# Reading a greasy helix between arginines: a nanobody against an ArnR1-like domain

The target was an ArnR1-like winged helix-turn-helix domain protein from Chloroflexota, and the sequence used may be only one domain of it. Proteins with this fold commonly bind DNA.

The site poses a mixed chemical problem. A helix offers small, greasy residues, mostly alanine and leucine, that give a binder little to grip. Around it lie arginines, a glutamine-bearing loop and a tail with exposed backbone, all of which are costly to bury without a polar partner. A binder must satisfy both surfaces at once.

No laboratory test stands behind any of this: structures and binding outcomes alike were computed, not measured.

Target sequence: MRLRDAHKALLIALQAGSRLQVHRDLDGAKIYQLHALGDATSQELPAAMVMYLERHGLIESNLKFPAATFLLTDKGVQLAAQLSGSSRTPMGPRNFSE

Starting nanobody: QVQLQESGGGLVQPGGSLRLSCAASGRTSSTYAMSWFRQAPGKEREFVATALGSDGRTFYADSVQGRFTVSRDNAKNTVYLQMNSLKPEDTAVYYCAITIVTANLKLTSYWGQGTQVTVSS

Predicted starting complex, target first:
Amino acid sequence: MRLRDAHKALLIALQAGSRLQVHRDLDGAKIYQLHALGDATSQELPAAMVMYLERHGLIESNLKFPAATFLLTDKGVQLAAQLSGSSRTPMGPRNFSE
Amino acid sequence: QVQLQESGGGLVQPGGSLRLSCAASGRTSSTYAMSWFRQAPGKEREFVATALGSDGRTFYADSVQGRFTVSRDNAKNTVYLQMNSLKPEDTAVYYCAITIVTANLKLTSYWGQGTQVTVSS
Repeated sequence: MRLRDAHKALLIALQAGSRLQVHRDLDGAKIYQLHALGDATSQELPAAMVMYLERHGLIESNLKFPAATFLLTDKGVQLAAQLSGSSRTPMGPRNFSE
Repeated sequence: QVQLQESGGGLVQPGGSLRLSCAASGRTSSTYAMSWFRQAPGKEREFVATALGSDGRTFYADSVQGRFTVSRDNAKNTVYLQMNSLKPEDTAVYYCAITIVTANLKLTSYWGQGTQVTVSS
């Protein structure tokens, strides 16, 4: 399994408490929205990104209606923890963008 | 925007207990997840535990599951890590962190200065 930077960022965001929800529009198409902590707005994510993580067992749907939330699996938590721990983050209060 | 200060570290014998605190100040929210990481000398920083603010879920690294418990006091903007059955392998500097994501999946992290935990006979 190979993860792009955006996949890694999404896993870390979910570990940090962001919520990933899926809705269906009137045509039945899935719309994936990430509700980030500390940001009043949401951002729409590509379906392919979400499906890749789900297909590899890193996230799973809670299957709620009319909107489901994606949760980290145990495998997903472990991988997010490894990604967070391996970051070259300087010690102390700092902002990081990647 | 957010300042984090850890405390409660010290020297303890194997099998002992410690309770770490992480006080958040500045522009904080009870919905922010707070995480504990640790770094032993010569090793990479590793994840320990997370307390989600949004739904109360907690997550633990396998190495501490069943021994450590994370909890929050929202009135004090403080998260705690209760560490029981400590082992020499738990010796490390422990850090509290908040990571938030902004538009375009950009990550912003805030870290405390760390508190030393030493487990030795």

Residues are numbered straight along each chain, not by an antibody scheme. In the starting model, the binder's third loop, CDR3, did most of the work. Its Leu105 and Leu107 sat against the target's helix, and the backbone of Thr102, Asn104 and Leu105 hydrogen-bonded to the target's Gln43.

## Y32M and L52Y

The first step made two edits, Y32M in CDR1 and L52Y in CDR2. Predicted binding was stronger, so both were carried forward. At position 32, tyrosine had rested on the target's Leu37, and methionine did the same. Position 52 changed more. Leu52 had only grazed Gln15, Ala16 and Gly17, while the Tyr52 side chain hydrogen-bonded to the backbone of Leu14 and lay against Gln15. Tyrosine's mix of ring and hydroxyl probably suited this half-polar patch, though the two edits were not separated.

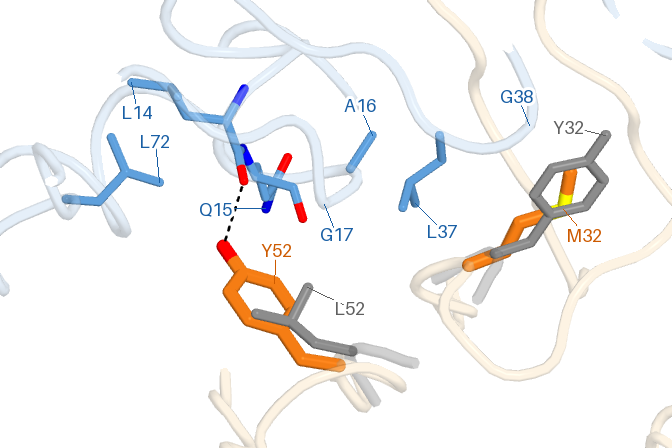
Close-up of L52Y and Y32M, old side chains gray and new ones orange, with the target's Leu14, Gln15, Leu37 and neighbors in blue. Dashes in these pictures mark polar contacts in a single prediction; the text follows the consensus of the predictions, so the two can differ.

## R57I, I100K and S109D

Next came R57I in CDR2, with I100K and S109D in CDR3. Again predicted binding was stronger, and all three edits joined the running best. Arg57 had brushed Leu71 and Leu72; Ile57 settled on Leu71. Lys100 came near Asp39, where Ile100 had made no lasting contact. Asp109 formed a salt bridge with the target's Arg88, which Ser109 had only skimmed. That pairing of opposite charges is a likely contributor. The whole pose also shifted: the binder's Asp55 now paired with Arg19 and the Thr50 side chain bonded to the backbone of Gln15, while Ala33 lost its contacts with Ala16.

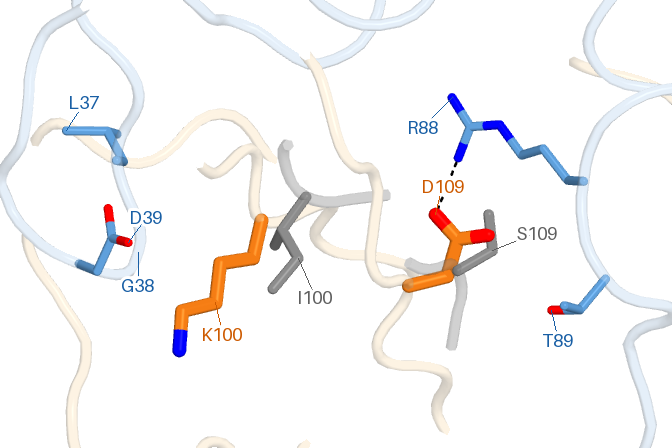
Close-up of S109D and I100K, with the target's Leu37, Asp39, Arg88 and Thr89 among the residues drawn.

## A103G

This step was a single edit, A103G, in the middle of CDR3. Predicted binding was far weaker, and the running best stayed put. The model could not settle on a trustworthy placement for the variant. Ala103 had merely skirted Gln43, so its contacts do not explain so large a drop.

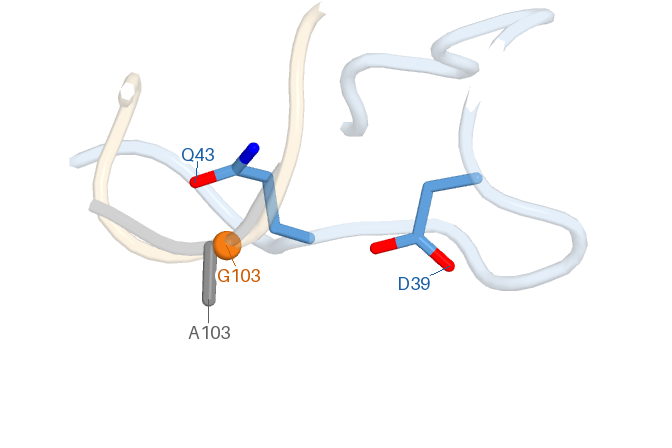
Close-up of A103G, with the target's Asp39 and Gln43.

## T102L, N104S, L105G and L107Y

Four CDR3 edits were made together: T102L, N104S, L105G and L107Y. The result was far weaker predicted binding, with no dependable pose, and none was kept. In the running best, Leu105 filled a greasy pocket formed by Ala6, Ala9, Leu10, Leu45 and Met49, and Leu107 covered Ala9, Ile12 and Ala13. Thr102 and Asn104 reached Gln43 through their backbones. Stripping the side chain from position 105 probably left that pocket empty, but the group cannot show which edit mattered most.

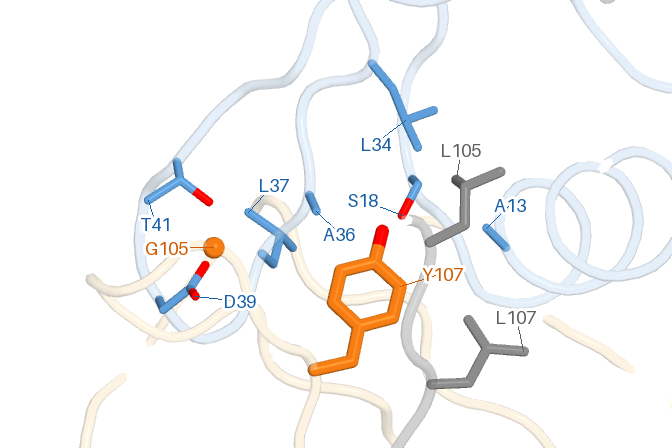
Close-up of L105G and L107Y, laid onto the earlier pose, with the target's Ala13, Leu34, Ala36 and Leu37 among the residues drawn.

## M32D, Y52G, D55G and K100S

The edits here were M32D in CDR1, Y52G and D55G in CDR2, and K100S in CDR3. Far weaker predicted binding followed, and the running best was unchanged. Before the step, Met32 lay on Leu37, Tyr52 held the Leu14 backbone and touched Gly17 and Arg19, Asp55 paired with Arg19, and Lys100 hovered near Asp39. The variant gave no reliable pose to compare. One plausible reason is that Asp32 set a charge against greasy Leu37, although three other edits changed alongside it.

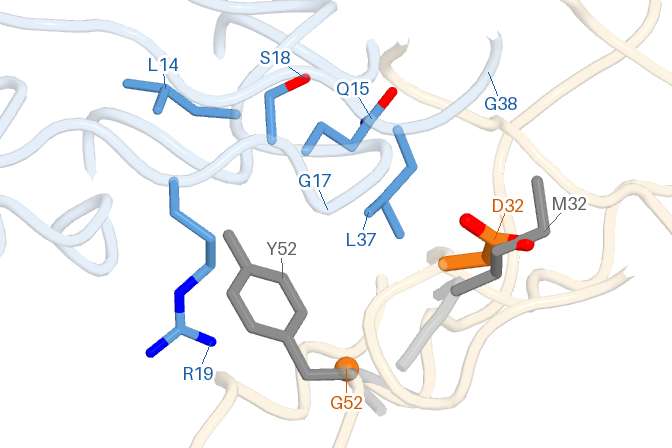
Close-up of Y52G and M32D, laid onto the earlier pose, with the target's Leu14, Gly17, Arg19 and Leu37 among the residues drawn.

## A33S, K100V, T102D and D109S

A33S in CDR1 was combined with K100V, T102D and D109S in CDR3. Predicted binding dropped to far weaker, so the running best stood. Ala33 had made light contact with Ala16, Gly17 and Leu37, Lys100 had come near Asp39, and the Thr102 backbone had bonded to Gln43. Asp109 had paired with Arg88. Serine carries no charge, so losing that salt bridge probably hurt, but the model's failure to place the variant leaves the shares of blame unknown.

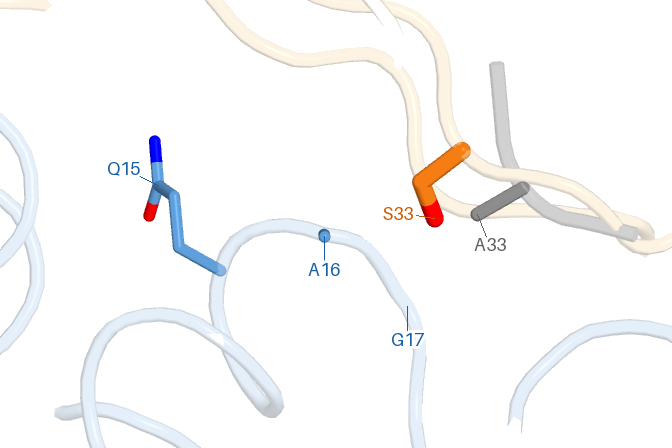
Close-up of A33S, with the target's Gln15, Ala16 and Gly17.

## A103G and T108D

A103G was tried again, this time with T108D, also in CDR3. Predicted binding was weaker, though not drastically so, and neither edit was kept. Unlike A103G alone, this pair gave a usable pose. Gly103 still skimmed Gln43, and position 108 had no lasting contact before or after. The changes lay elsewhere: Thr50 and Asp62 lost hydrogen bonds to the Gln15 backbone and to Gln78, while Ala33 touched Ala16 and Tyr52 touched Gln15. The lost polar contacts may account for the decline.

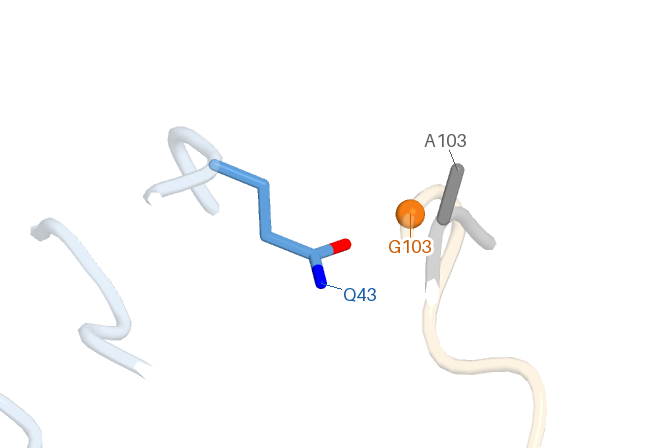
Close-up of A103G, with the target's Gln43.

## S35R, D55S, T102S and N104K

This step joined S35R in CDR1, D55S in CDR2, and T102S and N104K in CDR3. It was far weaker by prediction, and the running best held. Ser35 had sat lightly beside Gln15 and Ala16, Asp55 had paired with Arg19, and the backbones of Thr102 and Asn104 had bonded to Gln43. No credible pose emerged for the variant. Arginine is much larger than serine, so crowding at position 35 is one likely cause among four mixed edits.

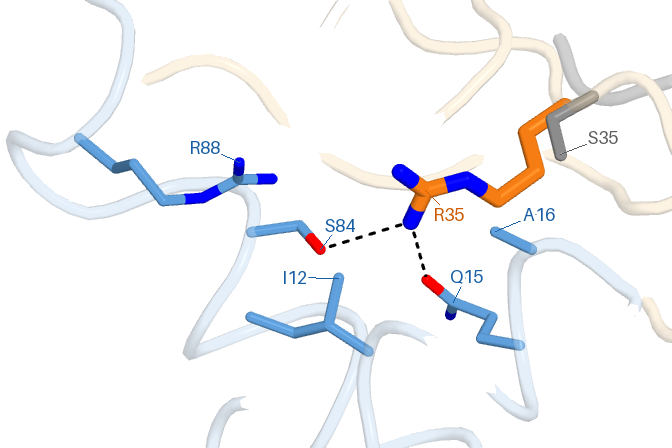
Close-up of S35R, with the target's Ile12, Gln15, Ala16, Ser84 and Arg88.

## M32N, Y52L and T102S

The edits were M32N, Y52L and T102S, one in each CDR. Predicted binding was weaker, and the running best remained. Asn32 lost Met32's hold on Leu37. Leu52 gave up the bond to the Leu14 backbone and lay instead on Gln15 and Ala81. Ser102 no longer made the backbone bond to Gln43. The pose moved, giving Thr31 a bond to the backbone of Ala16 but pulling the framework's Phe47 off Gln15 and Ala81. Polar Asn32 was probably a poorer match than methionine for greasy Leu37, but the step cannot isolate it.

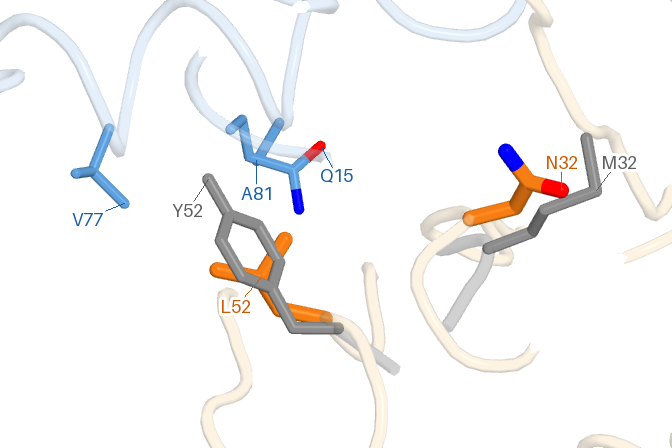
Close-up of Y52L and M32N, with the old binder laid onto the new pose and the target's Gln15, Val77 and Ala81 drawn.

## T99R

A single CDR3 edit, T99R, was tested. Predicted binding was far weaker, and threonine stayed. Thr99 had nestled against Ala16 and hydrogen-bonded to Arg88. Arginine is bulkier and carries the same positive charge as Arg88, so crowding and repulsion are a reasonable explanation. The model offered no firm pose that could confirm it.

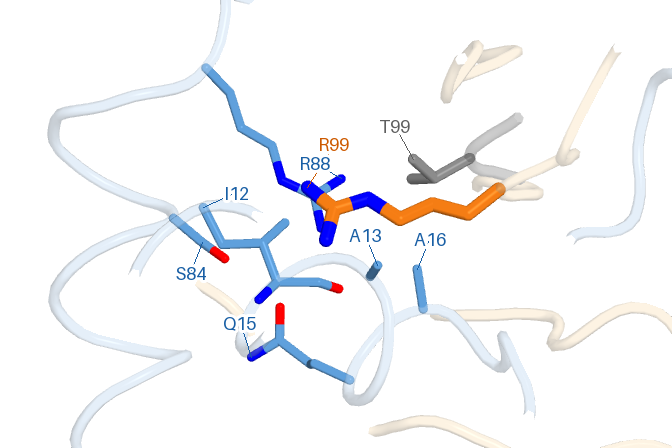
Close-up of T99R, laid onto the earlier pose, with the target's Ala13, Ala16 and Arg88 among the residues drawn.

## Y52R, I57R, F59N and L105G

Three CDR2 edits, Y52R, I57R and F59N, came with L105G in CDR3. Predicted binding was far weaker, and nothing carried over. Tyr52 had held the Leu14 backbone, Ile57 had covered Leu71, Phe59 had spanned Gln15, Leu72 and Val77, and Leu105 had filled its pocket on the helix. The variant could not be placed with any assurance. F59N and L105G both removed greasy bulk from greasy surroundings, which probably contributed, but the four effects are tangled.

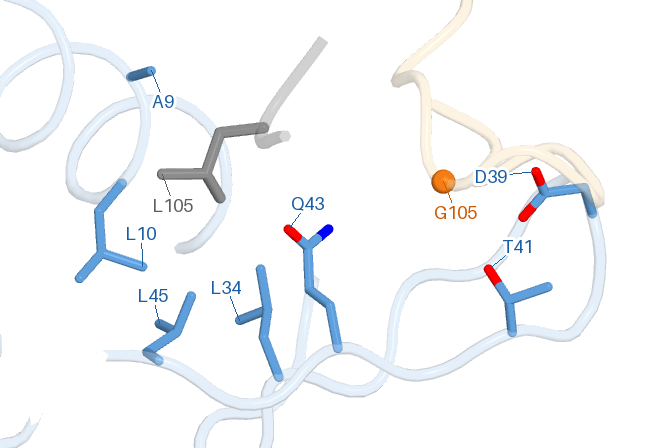
Close-up of L105G, laid onto the earlier pose, with the target's Ala9, Leu10, Gln43 and Leu45 among the residues drawn.

## T102Y and N104Y

Two CDR3 edits, T102Y and N104Y, were paired. Predicted binding was essentially unchanged, so the running best kept threonine and asparagine. Both positions bonded to Gln43 through their backbones before the step, and both still did afterward. Because the backbone made these contacts, the larger aromatic side chains could probably be accommodated without disturbing them.

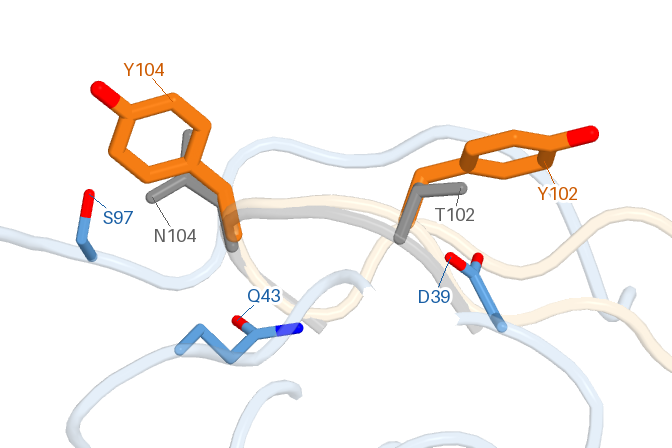
Close-up of T102Y and N104Y, with the target's Asp39, Gln43 and Ser97.

## Y52G, S54Y, A103G and T108D

This step put Y52G and S54Y in CDR2 together with A103G and T108D in CDR3. Predicted binding was stronger, and all four edits entered the running best. The contacts do not explain why. Gly52 lost Tyr52's bond to the Leu14 backbone and its touch on Gly17 and Arg19, Tyr54 gained no lasting contact, Gly103 still skimmed Gln43, and Asp108 touched nothing consistently. A comparison helps, though: A103G and T108D without the CDR2 pair had been weaker. The combination of Y52G and S54Y therefore seems to have made the difference in that setting, by a route the contacts do not reveal.

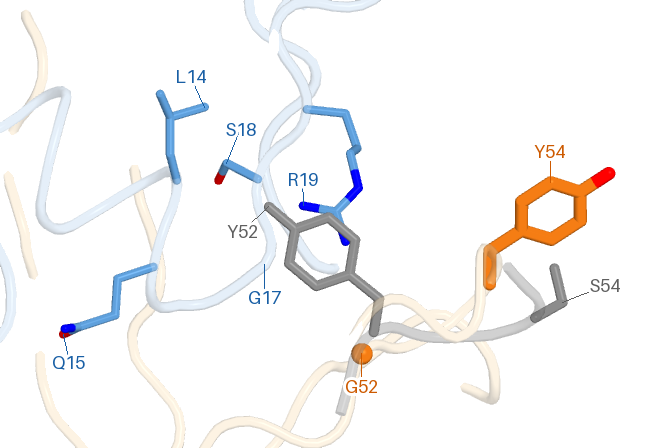
Close-up of Y52G and S54Y, with the target's Leu14, Gln15, Gly17, Ser18 and Arg19.

## A33D, V101I and N104I

A33D in CDR1 was joined by V101I and N104I in CDR3. Far weaker predicted binding resulted, and the running best was kept. Ala33 had lightly met Ala16, Gly17 and Leu37; Val101 had lain on Ala13 and Ala36; the Asn104 backbone had held Gln43. With no sound pose for the variant, only an inference is possible: Asp33 would bring a charge into a mostly greasy spot. V101I and N104I may also have contributed.

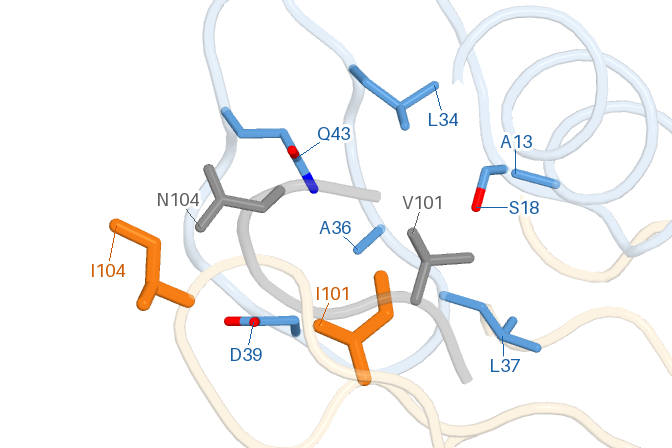
Close-up of V101I and N104I, laid onto the earlier pose, with the target's Ala13, Ala36, Leu37 and Gln43 among the residues drawn.

## F59Y

F59Y, in CDR2, was made alone. Predicted binding was stronger, and Tyr59 joined the running best. Phe59 had covered Gln15, Leu72 and Val77. Tyr59 kept all three contacts, and its side chain added a hydrogen bond to the backbone of Leu72. The hydroxyl is the only chemical difference, so that extra bond is the likeliest reason. Farther away, Gln3 bonded to Asn95 and Ile98 reached Leu37.

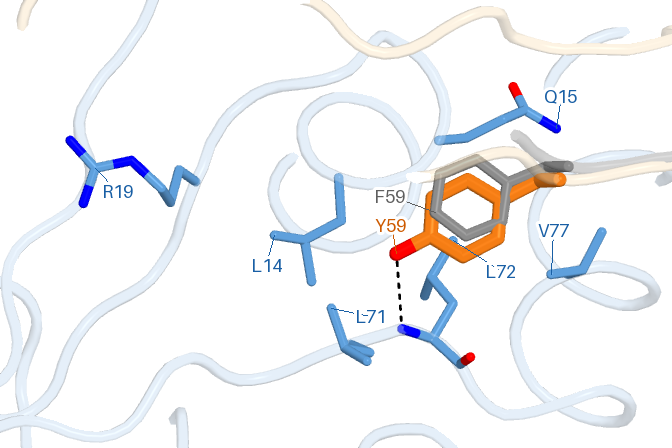
Close-up of F59Y, with the target's Gln15, Leu71, Leu72 and Val77 among the residues drawn.

## K100M, V101E and L107V

Three CDR3 edits followed: K100M, V101E and L107V. They left predicted binding far weaker, and none was retained. By now Lys100 lay along Leu37, Gly38 and Phe96, with its side chain bonded to the backbone of Ser97. Val101 covered Ala13 and Ala36 and shared a backbone bond with Leu37, while Leu107 covered Ala9, Ile12 and Ala13. No trustworthy pose came back. Glutamate's charge among those alanines is a probable culprit, but not an isolated one.

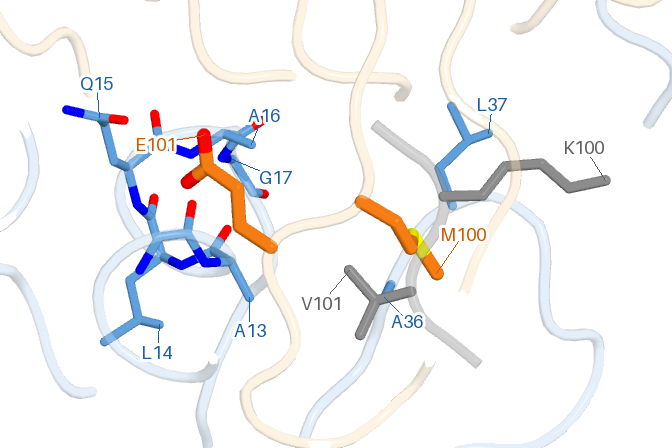
Close-up of V101E and K100M, laid onto the earlier pose, with the target's Ala13, Ala36 and Leu37 among the residues drawn.

## T102V and L105Y

T102V and L105Y were made together in CDR3. Predicted binding was far weaker, and both were dropped, although this variant kept a readable pose. Val102 only skimmed Gln43, without the backbone bond. Tyr105 still met Ala6, Leu45 and Met49 but lost Ala9, Leu10 and its own backbone bond to Gln43. Tyrosine was probably too large to fill the pocket as leucine had. At the far edge, Gln1 and Val2 also lost their contacts with Asn95 and Phe96.

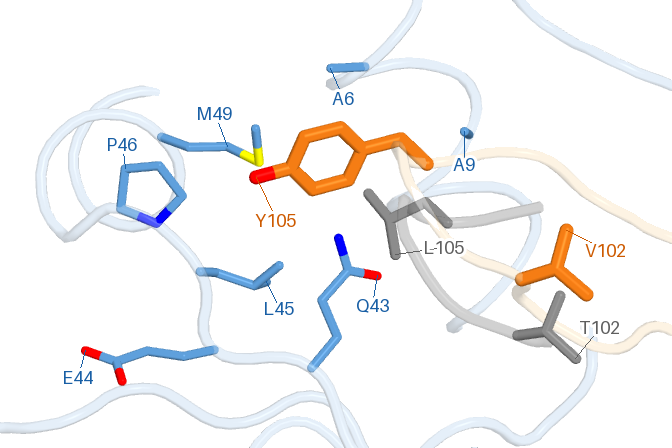
Close-up of L105Y and T102V, with the target's Ala6, Ala9, Gln43, Leu45 and Met49 among the residues drawn.

## I57F and Y59F

The two edits were I57F and Y59F, both in CDR2. Predicted binding was far weaker, and the running best kept isoleucine and tyrosine. Phe57 still covered Leu71 and added Thr69. Phe59 held Gln15, Leu72 and Val77 but lost the bond to the Leu72 backbone, as expected without a hydroxyl. Gln1 and Val2 again let go of Asn95 and Phe96. The missing bond fits the direction of the change, but hardly its size.

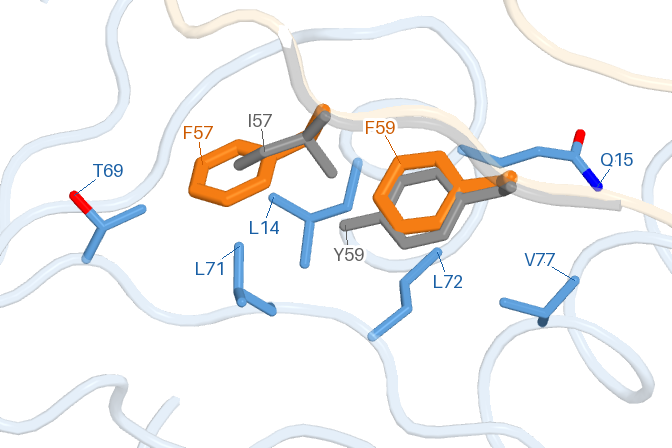
Close-up of Y59F and I57F, with the target's Gln15, Thr69, Leu71, Leu72 and Val77 among the residues drawn.

## The overall best design

The best design overall was the one reached with F59Y. It carried Y32M, Y52G, S54Y, R57I, F59Y, I100K, A103G, T108D and S109D, and its predicted binding was far stronger than the starting nanobody's.

Final design: QVQLQESGGGLVQPGGSLRLSCAASGRTSSTMAMSWFRQAPGKEREFVATAGGYDGITYYADSVQGRFTVSRDNAKNTVYLQMNSLKPEDTAVYYCAITKVTGNLKLDDYWGQGTQVTVSS

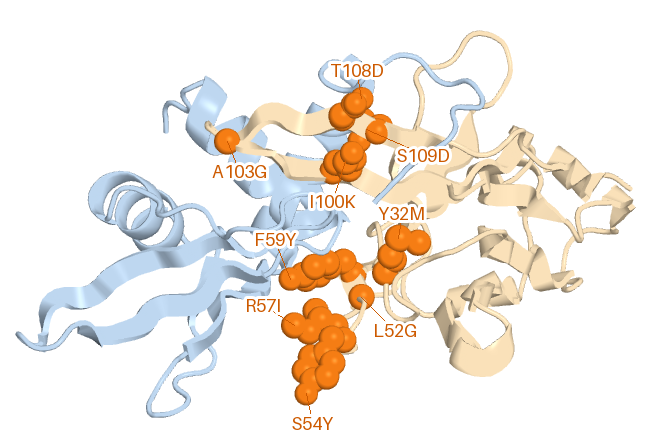
The whole final complex, target pale blue and binder pale orange, with the side chains that differ from the start as orange spheres.

## What this target wants from a binder

The predictions favor a greasy CDR3 core. Leu105 and Leu107 cover the alanine-rich helix, and Val101 sits on Ala13 and Ala36. Every group that altered one of them was far weaker, whether the newcomer was glycine, tyrosine, valine, isoleucine or glutamate, though none was tested alone. Beside them, the backbones of residues 102, 104 and 105 should stay free to hold Gln43. Tyrosines at 102 and 104 were tolerated together.

Around that core, the arginines favor negative partners. Asp109 pairs with Arg88, and in the final model Asp108 pairs with Arg94. Positive charge is best kept away from position 99, where arginine alone was far weaker than threonine. Lys100 is different: it reaches the tail, where its side chain meets the backbone of Ser97.

In CDR2, position 59 gives the clearest lesson. It favors an aromatic ring with a hydroxyl, which covers Leu72 and also bonds to its backbone. Isoleucine at 57 suits Leu71. Position 52 is less certain, since tyrosine and glycine each appeared in stronger designs, the glycine alongside Tyr54.

In CDR1, a greasy residue at 32 suits Leu37, and a small, uncharged one at 33 looks prudent, though the evidence comes from mixed edits. Glycine at 103 depends on its surroundings: far weaker alone, yet part of the best design.